# Mutations in a nanobody designed against a Bacteroidales immunity protein

The target was the self-protective colicin-like immunity protein from Bacteroidales.

Target sequence: MASLDELIRQDEEENQQELAFIRSQIPADMKEFFSDSDILYIMDAIVDYYYSSGILEGDDEEVDIDMEKVADYVCKQAKKDNVGTFDPQDVFFIVQADLDYQEQNL

Starting nanobody, numbered sequentially along the chain: QLQLVESGGGLVQAGGSLRLSCTASGSAPIMGWFRQGPGKEREFVAYIDTSYGRAYYADSVKGRFTISRDNAKNTLYLQMNSLKSEDTAVYYCAARFIEGGKIKRVWGKGTRVTVSS

Structure prediction before any mutation:
């Protein structure tokens, strides 16, 4: 069984892979607007949406992802957490890139 | 097709402990456990994600159950402590993944846990 330190390092490596993918997929003008820490925050907020919305707890075989709701949630959380004020349309592209990344694991 | 194989169920006395395992045939970003007790609907127990290792628990098991994952082995664990008779159920491993803009789920066959008083 891997140690706690080893599991934390594995998680960090996976986050950096996703960060690089997202940066490669978003429009060029957005790359300079969002810092690495902004994108990492957004990635965490997307996961938080899935858990806090209750969609994972249901008995449904499939659940549609409403990317506008995800982007809106992320923007509200970023403002609440004093991370920044993001445009939901910009965050939408990051959400889309995140979904594309997650689908590669199939 | 992603496949999930559970193990570790059995008969245990109240107050005892069991550890369930679930081995996945591939990677999934979100894995967890559900359970279905006699005469009850299937209910959420716990989830863990692969990116941040964040765990979420049903209120009924908080403080007693611990979910963990070994990403290198695609294996999910559920450590169940301080077991009660109401924990008697078939425990199902579940994985969620994203495909075609949808969150989809696959189930294992389940492993039975019986808690005797």
């Amino acid at each position: 069984m891997a140690s706690l330190d080893e599991l934390i390092r594995q998680d960090e490596e996976e986050n950096q892979q996703e960060l690089a993918f997202i940066r490669s997929q978003i429009p060029a003008d957005m790359k300079e607007f969002f810092s690495d820490s902004d994108i990492l925050y957004i990635m965490d907020a997307i996961v938080d949406y899935y858990y806090s919305s209750g969609i994972l707890e249901g008995d449904d075989e499939e659940v549609d992802i409403d990317m506008e709701k995800v982007a809106d949630y992320v923007c509200k959380q970023a403002k609440k957490d004093n991370v920044g004020t993001f445009d939901p349309q910009d965050v939408f592209f990051i959400v889309q890139a995140d979904l594309d990344y997650q689908e590669q694991n199939l | 097709q992603l496949q999930l194989v559970e193990s570790g169920g059995g008969l245990v006395q109240a107050g005892g402990s069991l550890r369930l395992s679930c081995t996945a045939s591939g990677s999934a970003p979100i894995m967890g456990w559900f359970r279905q007790g006699p005469g009850k609907e299937r209910e959420f127990v716990a989830y863990i994600d692969t990116s941040y290792g964040r765990a979420y628990y049903a209120d009924s098991v908080k403080g007693r159950f611990t979910i963990s994952r070994d990403n290198a082995k695609n294996t999910l664990y559920l450590q169940m402590n301080s077991l009660k008779s109401e924990d008697t159920a078939v425990y199902y491993c579940a994985a969620r993944f994203i495909e075609g803009g949808k969150i989809k789920r696959v189930w294992g066959k389940g492993t039975r846990v019986t808690v005797s008083s």

All structures and binding outcomes described here were computed, and none was measured.

## CDR2, CDR3 and the adjoining framework

The first design combined Ser51→Gly in the binder's CDR2 loop with Gly100→Ala in CDR3. Ser51 had grazed target Asp11 and Asn15, and the Gly100 backbone had hydrogen-bonded to target Glu103. The pair was predicted to be harmless, and the starting nanobody remained the current lead. Both new residues kept those contacts, suggesting that the serine hydroxyl contributed little.

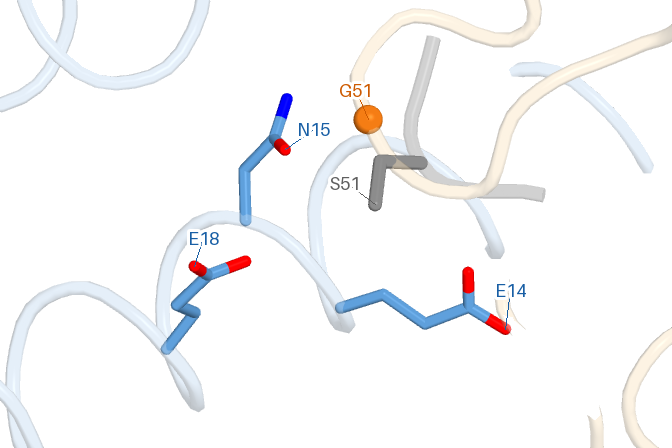
Ser51→Gly, with the old residue in gray, the new in orange, and target Glu14, Asn15 and Glu18 in blue. In every panel, a dashed line is a polar contact in that particular model; only those that persist from model to model count as bonds in the text.

Next came Asp49→Ser with Ile103→Leu. Asp49 had rested against target Val47 and Tyr51, while Ile103 lay among target Tyr50, Ile55, Leu56 and Ile65, its backbone paired with target Val63. Predicted binding was essentially unchanged. No reliable pose emerged, although leucine plausibly preserved the hydrophobic character suited to this patch.

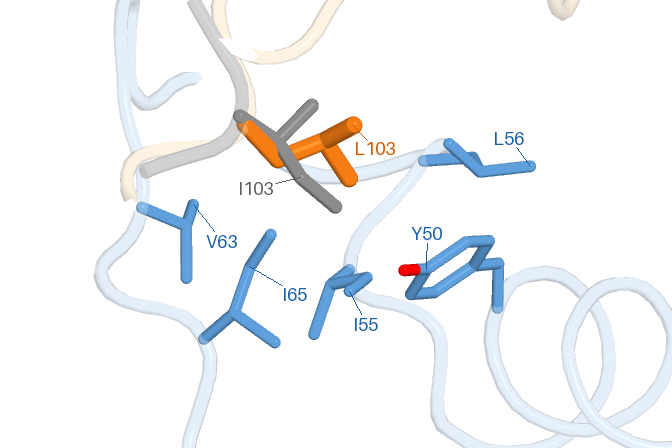
Ile103→Leu among target Tyr50, Ile55, Leu56 and Ile65.

Tyr56→Met and Gly101→Ile replaced a ring touching target Tyr51 and a glycine whose backbone bonded to target Ile65 and Glu103. The result was a predicted loss. The complex could not be modelled confidently, but a β-branched residue may have strained the loop at position 101.

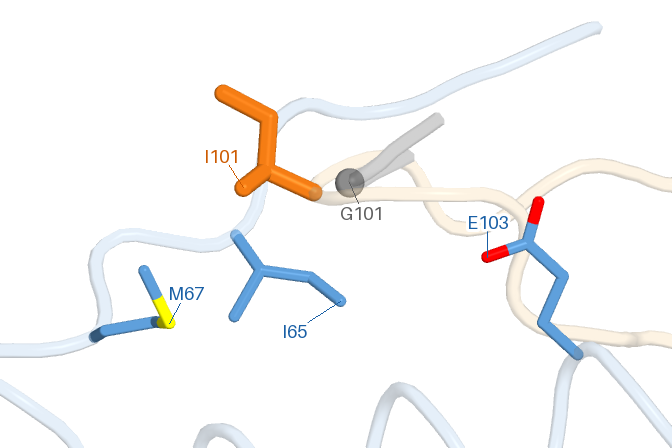
Gly101→Ile near target Ile65, Met67 and Glu103.

Ser51→Ile and Tyr52→Val altered the serine near target Asp11 and Asn15 and a tyrosine lying against target Asp44. Together they were predicted to be harmless. The new contacts were uncertain, but neither original side chain appeared essential.

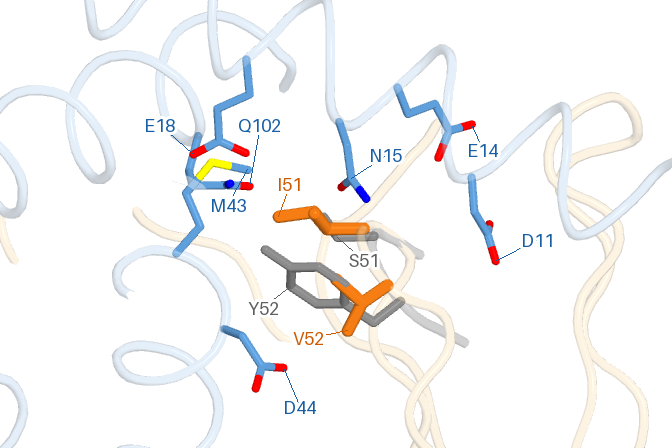
Ser51→Ile and Tyr52→Val near target Asp11, Asn15 and Asp44.

Asp49→Ser, beside target Val47 and Tyr51, was then paired with Glu99→Ala, which shortened a side chain touching target Leu106. This combination was predicted to be harmful and gave no dependable pose. The earlier tolerance of Ser49 pointed tentatively to Ala99.

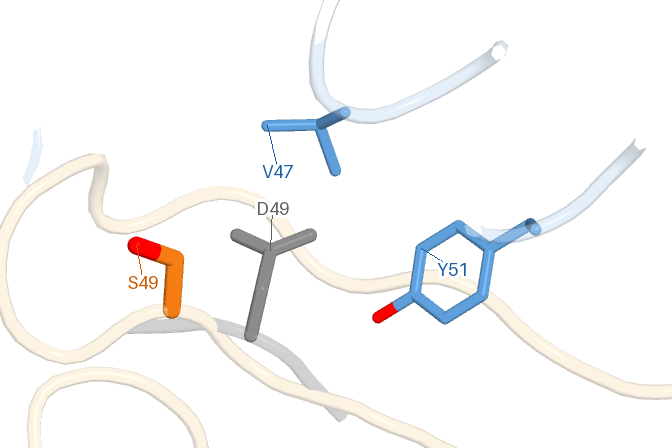
Asp49→Ser beside target Val47 and Tyr51.

Gly101→Asn and Arg105→Gln both fell in CDR3. Gly101 had bonded to target Ile65 and Glu103. Arg105 had hydrogen-bonded to the backbone of the target's acidic loop, from Gly58 to Glu61, and formed a salt bridge with its Asp59. The predicted effect was neutral. The new residues kept only their backbone bonds to target Ile65 and Glu61, but binder Phe34 and Trp107 now touched the acidic loop, perhaps compensating.

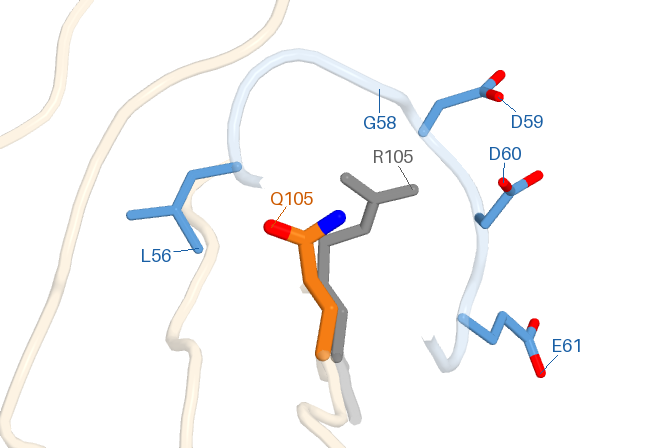
Arg105→Gln beside target Gly58, Asp59, Asp60 and Glu61.

Tyr47→Leu accompanied Arg105→Tyr. Tyr47, in the framework, had contacted target Tyr51 and Leu56 and bonded to the latter's backbone, while Arg105 held the acidic loop. A predicted loss followed. The pose was unresolved, although removing hydrogen-bonding groups at one site and positive charge at the other could have loosened the hold on that loop.

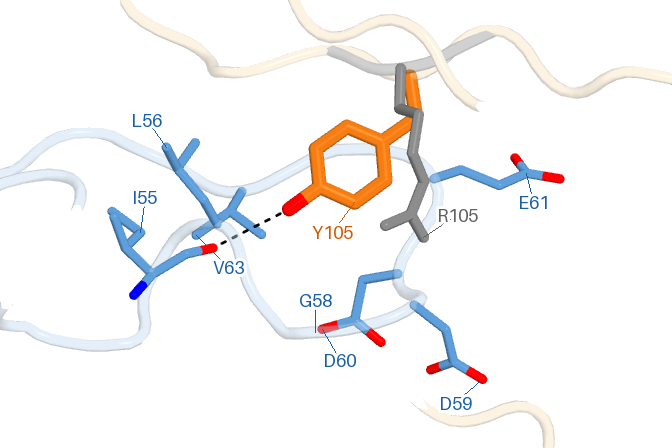
Arg105→Tyr near target Leu56, Asp59, Asp60 and Glu61.

Phe97→Asn and Glu99→Leu changed two residues that had leaned on target Leu106. They were predicted to be harmful. Lost aromatic packing at the target's C-terminus was a possible cause, with no trustworthy structure to support it.

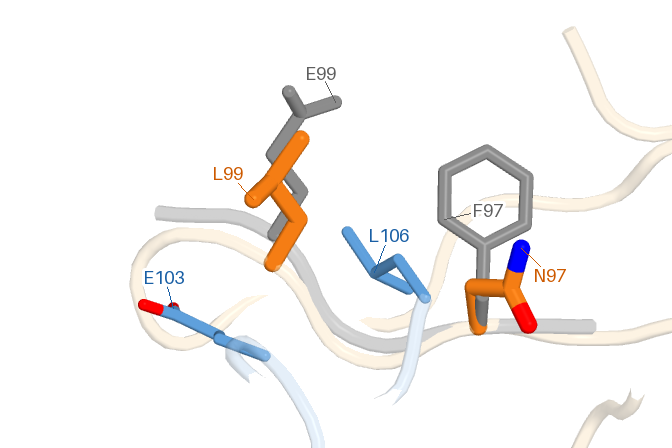
Phe97→Asn and Glu99→Leu near target Glu103 and Leu106.

Ser51→Glu and Tyr56→Leu revisited the light contact with target Asp11 and Asn15 and the packing against target Tyr51. Neither gain nor loss was predicted. The geometry remained uncertain, but leucine may have been an adequate nonpolar substitute for the ring.

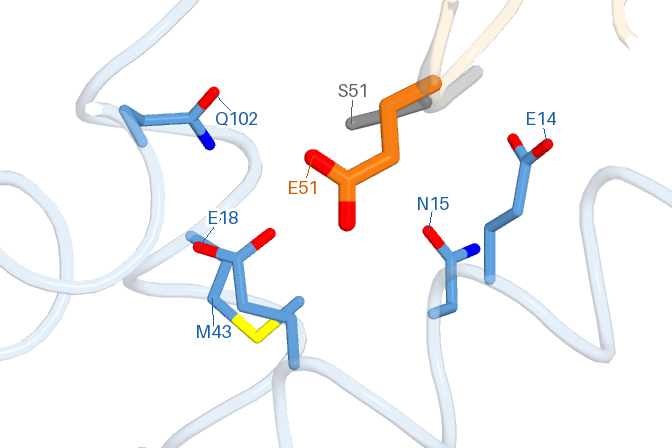
Ser51→Glu near target Glu14, Asn15 and Glu18.

Tyr47→Arg and Glu99→Thr replaced the tyrosine on target Tyr51 and Leu56 and the glutamate on target Leu106. This design showed a predicted loss, without a settled pose. Both designs lacking Tyr47 had now fared poorly, consistent with a preference for its ring, though neither isolated it.

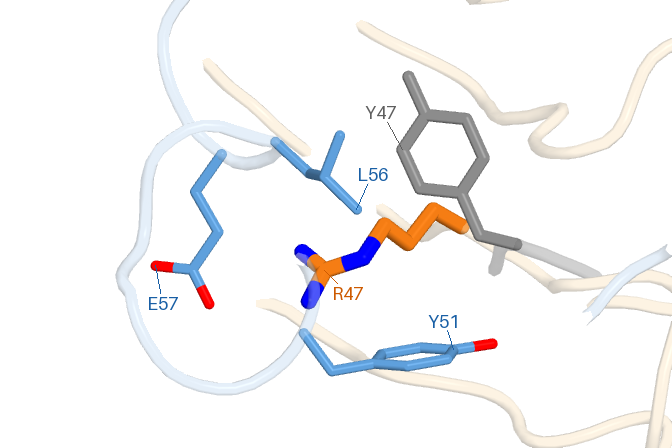
Tyr47→Arg beside target Tyr51, Leu56 and Glu57.

Thr50→Asn was combined with Phe97→Asn. Thr50 had only brushed target Asp11, whereas Phe97 lay against target Leu106. The mutations were predicted to be harmful. No reliable contacts were available, but a repeated loss with Asn97 suggested that the phenylalanine mattered.

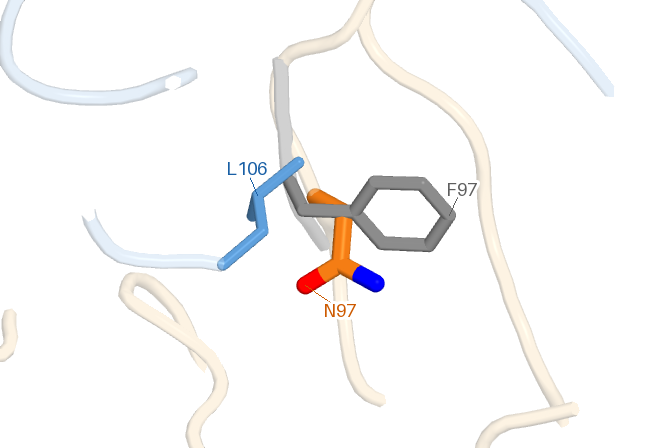
Phe97→Asn beside target Leu106.

Ser51→Gly returned with Glu99→Ser, affecting the serine near target Asp11 and Asn15 and the glutamate touching target Leu106. Predicted binding stayed about level, and the pose was uncertain. Glu99 therefore seemed replaceable, and the contacts did not explain why designs with other residues there had fared worse.

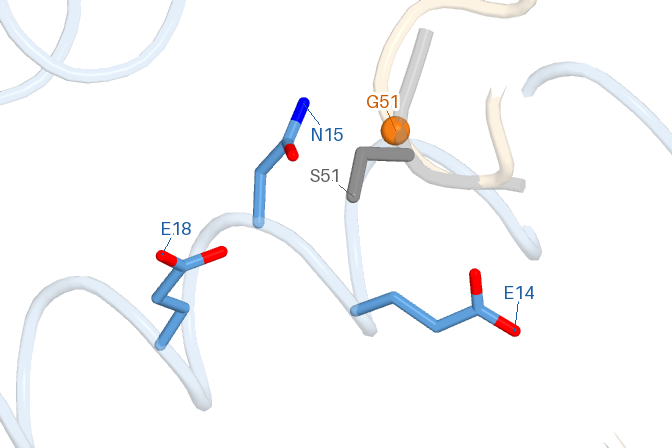
Ser51→Gly near target Glu14, Asn15 and Glu18.

Asp49→Ile and Ile103→Tyr changed the residues facing target Val47 and Tyr51 and the hydrophobic patch around target Ile55 and Ile65. The outcome was a predicted loss. Crowding at position 49 or burial of a hydroxyl at 103 might have been responsible, but no confident model distinguished them.

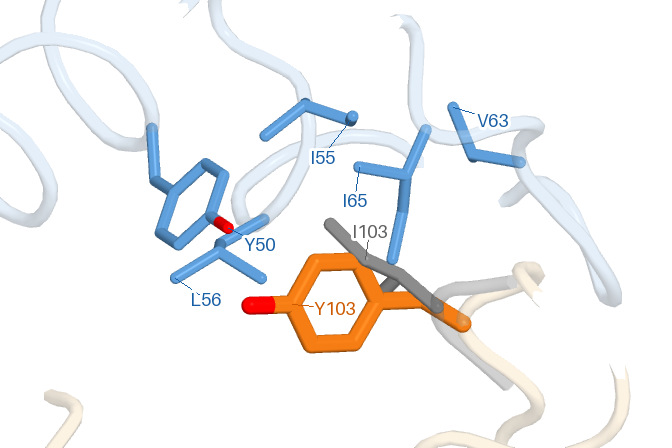
Ile103→Tyr among target Tyr50, Ile55, Leu56 and Ile65.

## The surface around target Tyr51 and Leu56

Thr50→Asn was next paired with Arg96→Tyr. Thr50 had grazed target Asp11, and Arg96, at the base of CDR3, had lain against target Leu56 and bonded to the backbones of that residue and Gly58. A large predicted gain made this design the current lead.

Tyr96 kept both the packing and the hydrogen bond with target Leu56, while Asn50 made only glancing contacts. In CDR1, binder Ser27, Pro29 and Ile30 gained contacts with target Asn105, Gln102 and Tyr50, respectively, although binder Tyr47 lost its bond to target Leu56. An aromatic ring may have suited the leucine better than a charged group did, but neither mutation was tested alone.

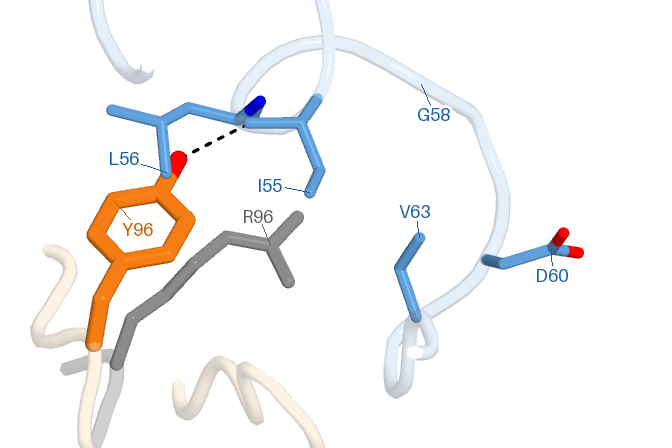
Arg96→Tyr near target Ile55, Leu56 and Gly58.

Tyr56→Leu and Tyr96→Leu replaced the rings resting on target Tyr51 and Leu56, respectively. The predicted loss was large. Binder Leu56 still touched target Tyr51, but Leu96 scarcely reached target Leu56 and made no hydrogen bond. Binder Ile30 and Tyr47 also lost packing against the target's tyrosines. Because Tyr56→Leu had been tolerated in an earlier background, removal of Tyr96 was the likelier cause.

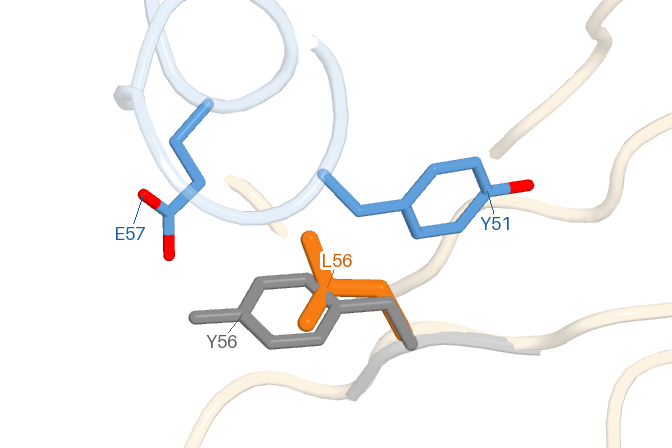
Tyr56→Leu near target Tyr51 and Glu57, with the old binder superimposed on the new pose.

## CDR1 and CDR2 against the target helices

Pro29→Tyr and Gly53→Arg replaced a proline touching target Gln102 and a glycine with no consistent partner. They brought a large predicted gain and joined Asn50 and Tyr96 in the current lead.

Tyr29 spanned target Val47, Tyr50 and Gln102, while Arg53 hydrogen-bonded to target Asn15 and formed a salt bridge with target Asp44. Binder Asn50 also gained a bond to target Gln102. The larger buried surface and the positive charge beside an acidic helix could both have contributed.

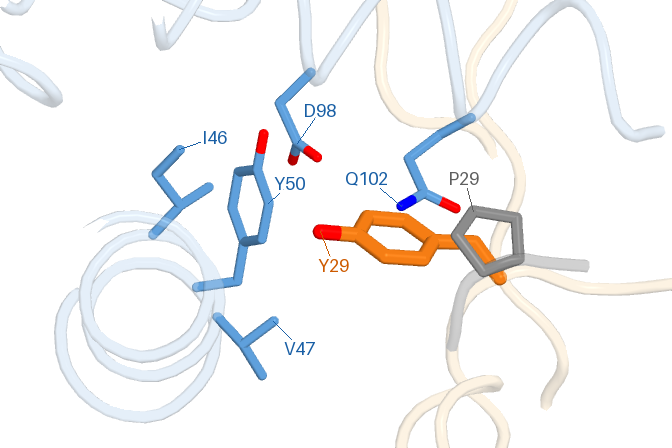
Pro29→Tyr among target Val47, Tyr50 and Gln102.

Asp49→Ala and Tyr52→Gly trimmed CDR2. In the current lead, Asp49 touched target Val47 and bonded through its backbone to target Tyr51, and Tyr52 lay against target Asp11. The pair was predicted to be helpful and was carried forward.

Ala49 preserved both contacts, whereas Gly52 hardly reached target Asp11. The binder's Ser51 backbone gained a bond to target Asn15, and its Asp70 met target Leu7. Removing a carboxylate beside a nonpolar surface, or letting a less bulky loop settle, might explain the improvement.

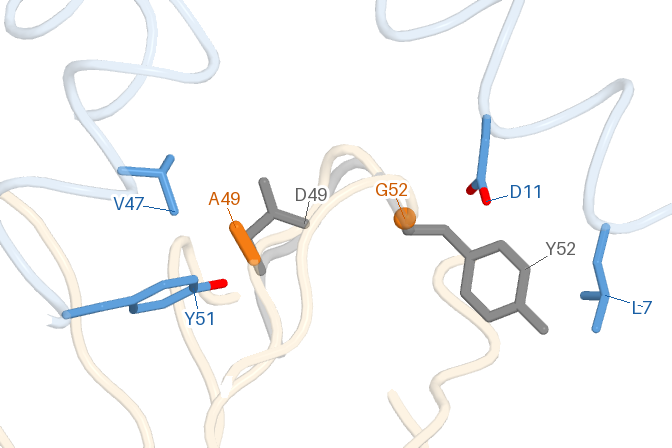
Asp49→Ala and Tyr52→Gly near target Leu7, Asp11, Val47 and Tyr51.

## CDR3 along the target strand and acidic loop

Ile103→Phe and Lys104→Gly changed an isoleucine touching target Ile55 and Ile65 and a lysine salt-bridged to target Glu62. They were predicted to be harmless, and the current lead was retained. Phe103 additionally reached target Tyr50 and Leu56, but the salt bridge disappeared, as did the backbone bond between binder Gly101 and target Ile65. These effects may have cancelled.

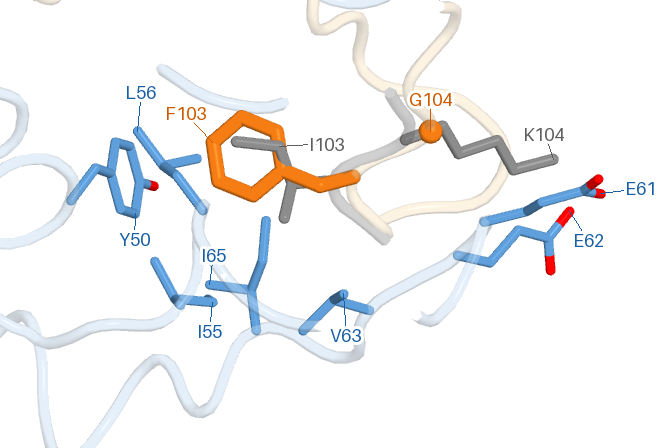
Ile103→Phe and Lys104→Gly near target Tyr50, Ile55, Glu62 and Ile65.

Lys104→Glu and Arg105→Gly replaced the salt-bridge partners of target Glu62 and Glu61, respectively. Arg105 had also bonded to the backbones of target Leu56, Gly58 and Asp60. The design gave a predicted loss. Glu104 sat close to the like-charged target Glu62, and Gly105 kept only the backbone pairing with target Glu61. Repulsion and lost hydrogen bonds probably both played a part.

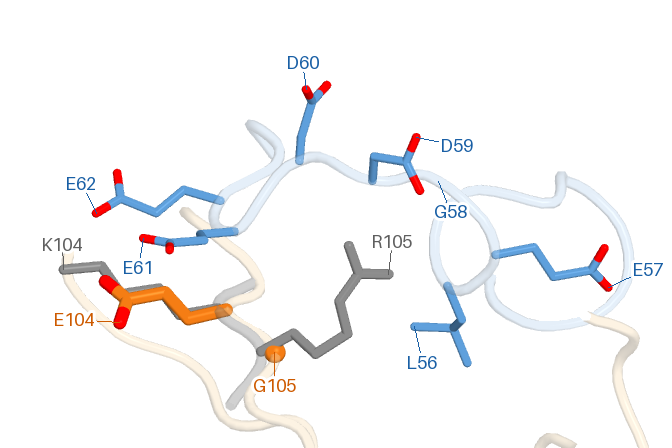
Lys104→Glu and Arg105→Gly beside target residues Leu56 through Glu62.

## The interface as a whole

The best design carried Pro29→Tyr, Asp49→Ala, Thr50→Asn, Tyr52→Gly, Gly53→Arg and Arg96→Tyr. It showed a large predicted gain over the starting nanobody, with a confidently modelled interface.

Final sequence: QLQLVESGGGLVQAGGSLRLSCTASGSAYIMGWFRQGPGKEREFVAYIANSGRRAYYADSVKGRFTISRDNAKNTLYLQMNSLKSEDTAVYYCAAYFIEGGKIKRVWGKGTRVTVSS

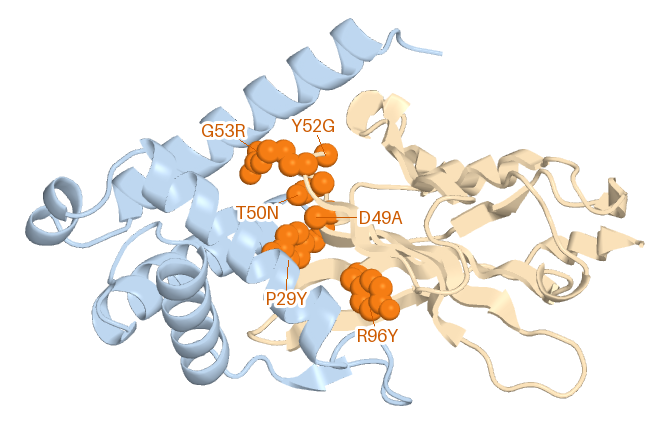
The final complex, with the target in pale blue, the binder in pale orange and the mutated side chains as orange spheres.

The predictions favored a binder that covered the target's nonpolar surface at Val47, Tyr50, Tyr51 and Leu56, using tyrosines at binder positions 29, 47 and 96, isoleucine at 30 and a small, uncharged residue at 49. Around this core they favored positive charge, with binder Arg53 and Arg54 facing the target's Asp44–Asp48 stretch, and binder Lys102, Lys104 and Arg105 facing target Asp64, Glu62 and Glu61. CDR3 paired its backbone with the target and accepted isoleucine, leucine or phenylalanine at 103, while binder position 51 tolerated varied chemistry.

Because mutations came in pairs, these individual preferences remained inferences. The predictions argued against replacing binder Tyr47, Tyr96 or Phe97, against isoleucine at 101, against Ile49 together with Tyr103, and against turning the basic pair at 104 and 105 into a negatively charged segment beside the target's acidic loop.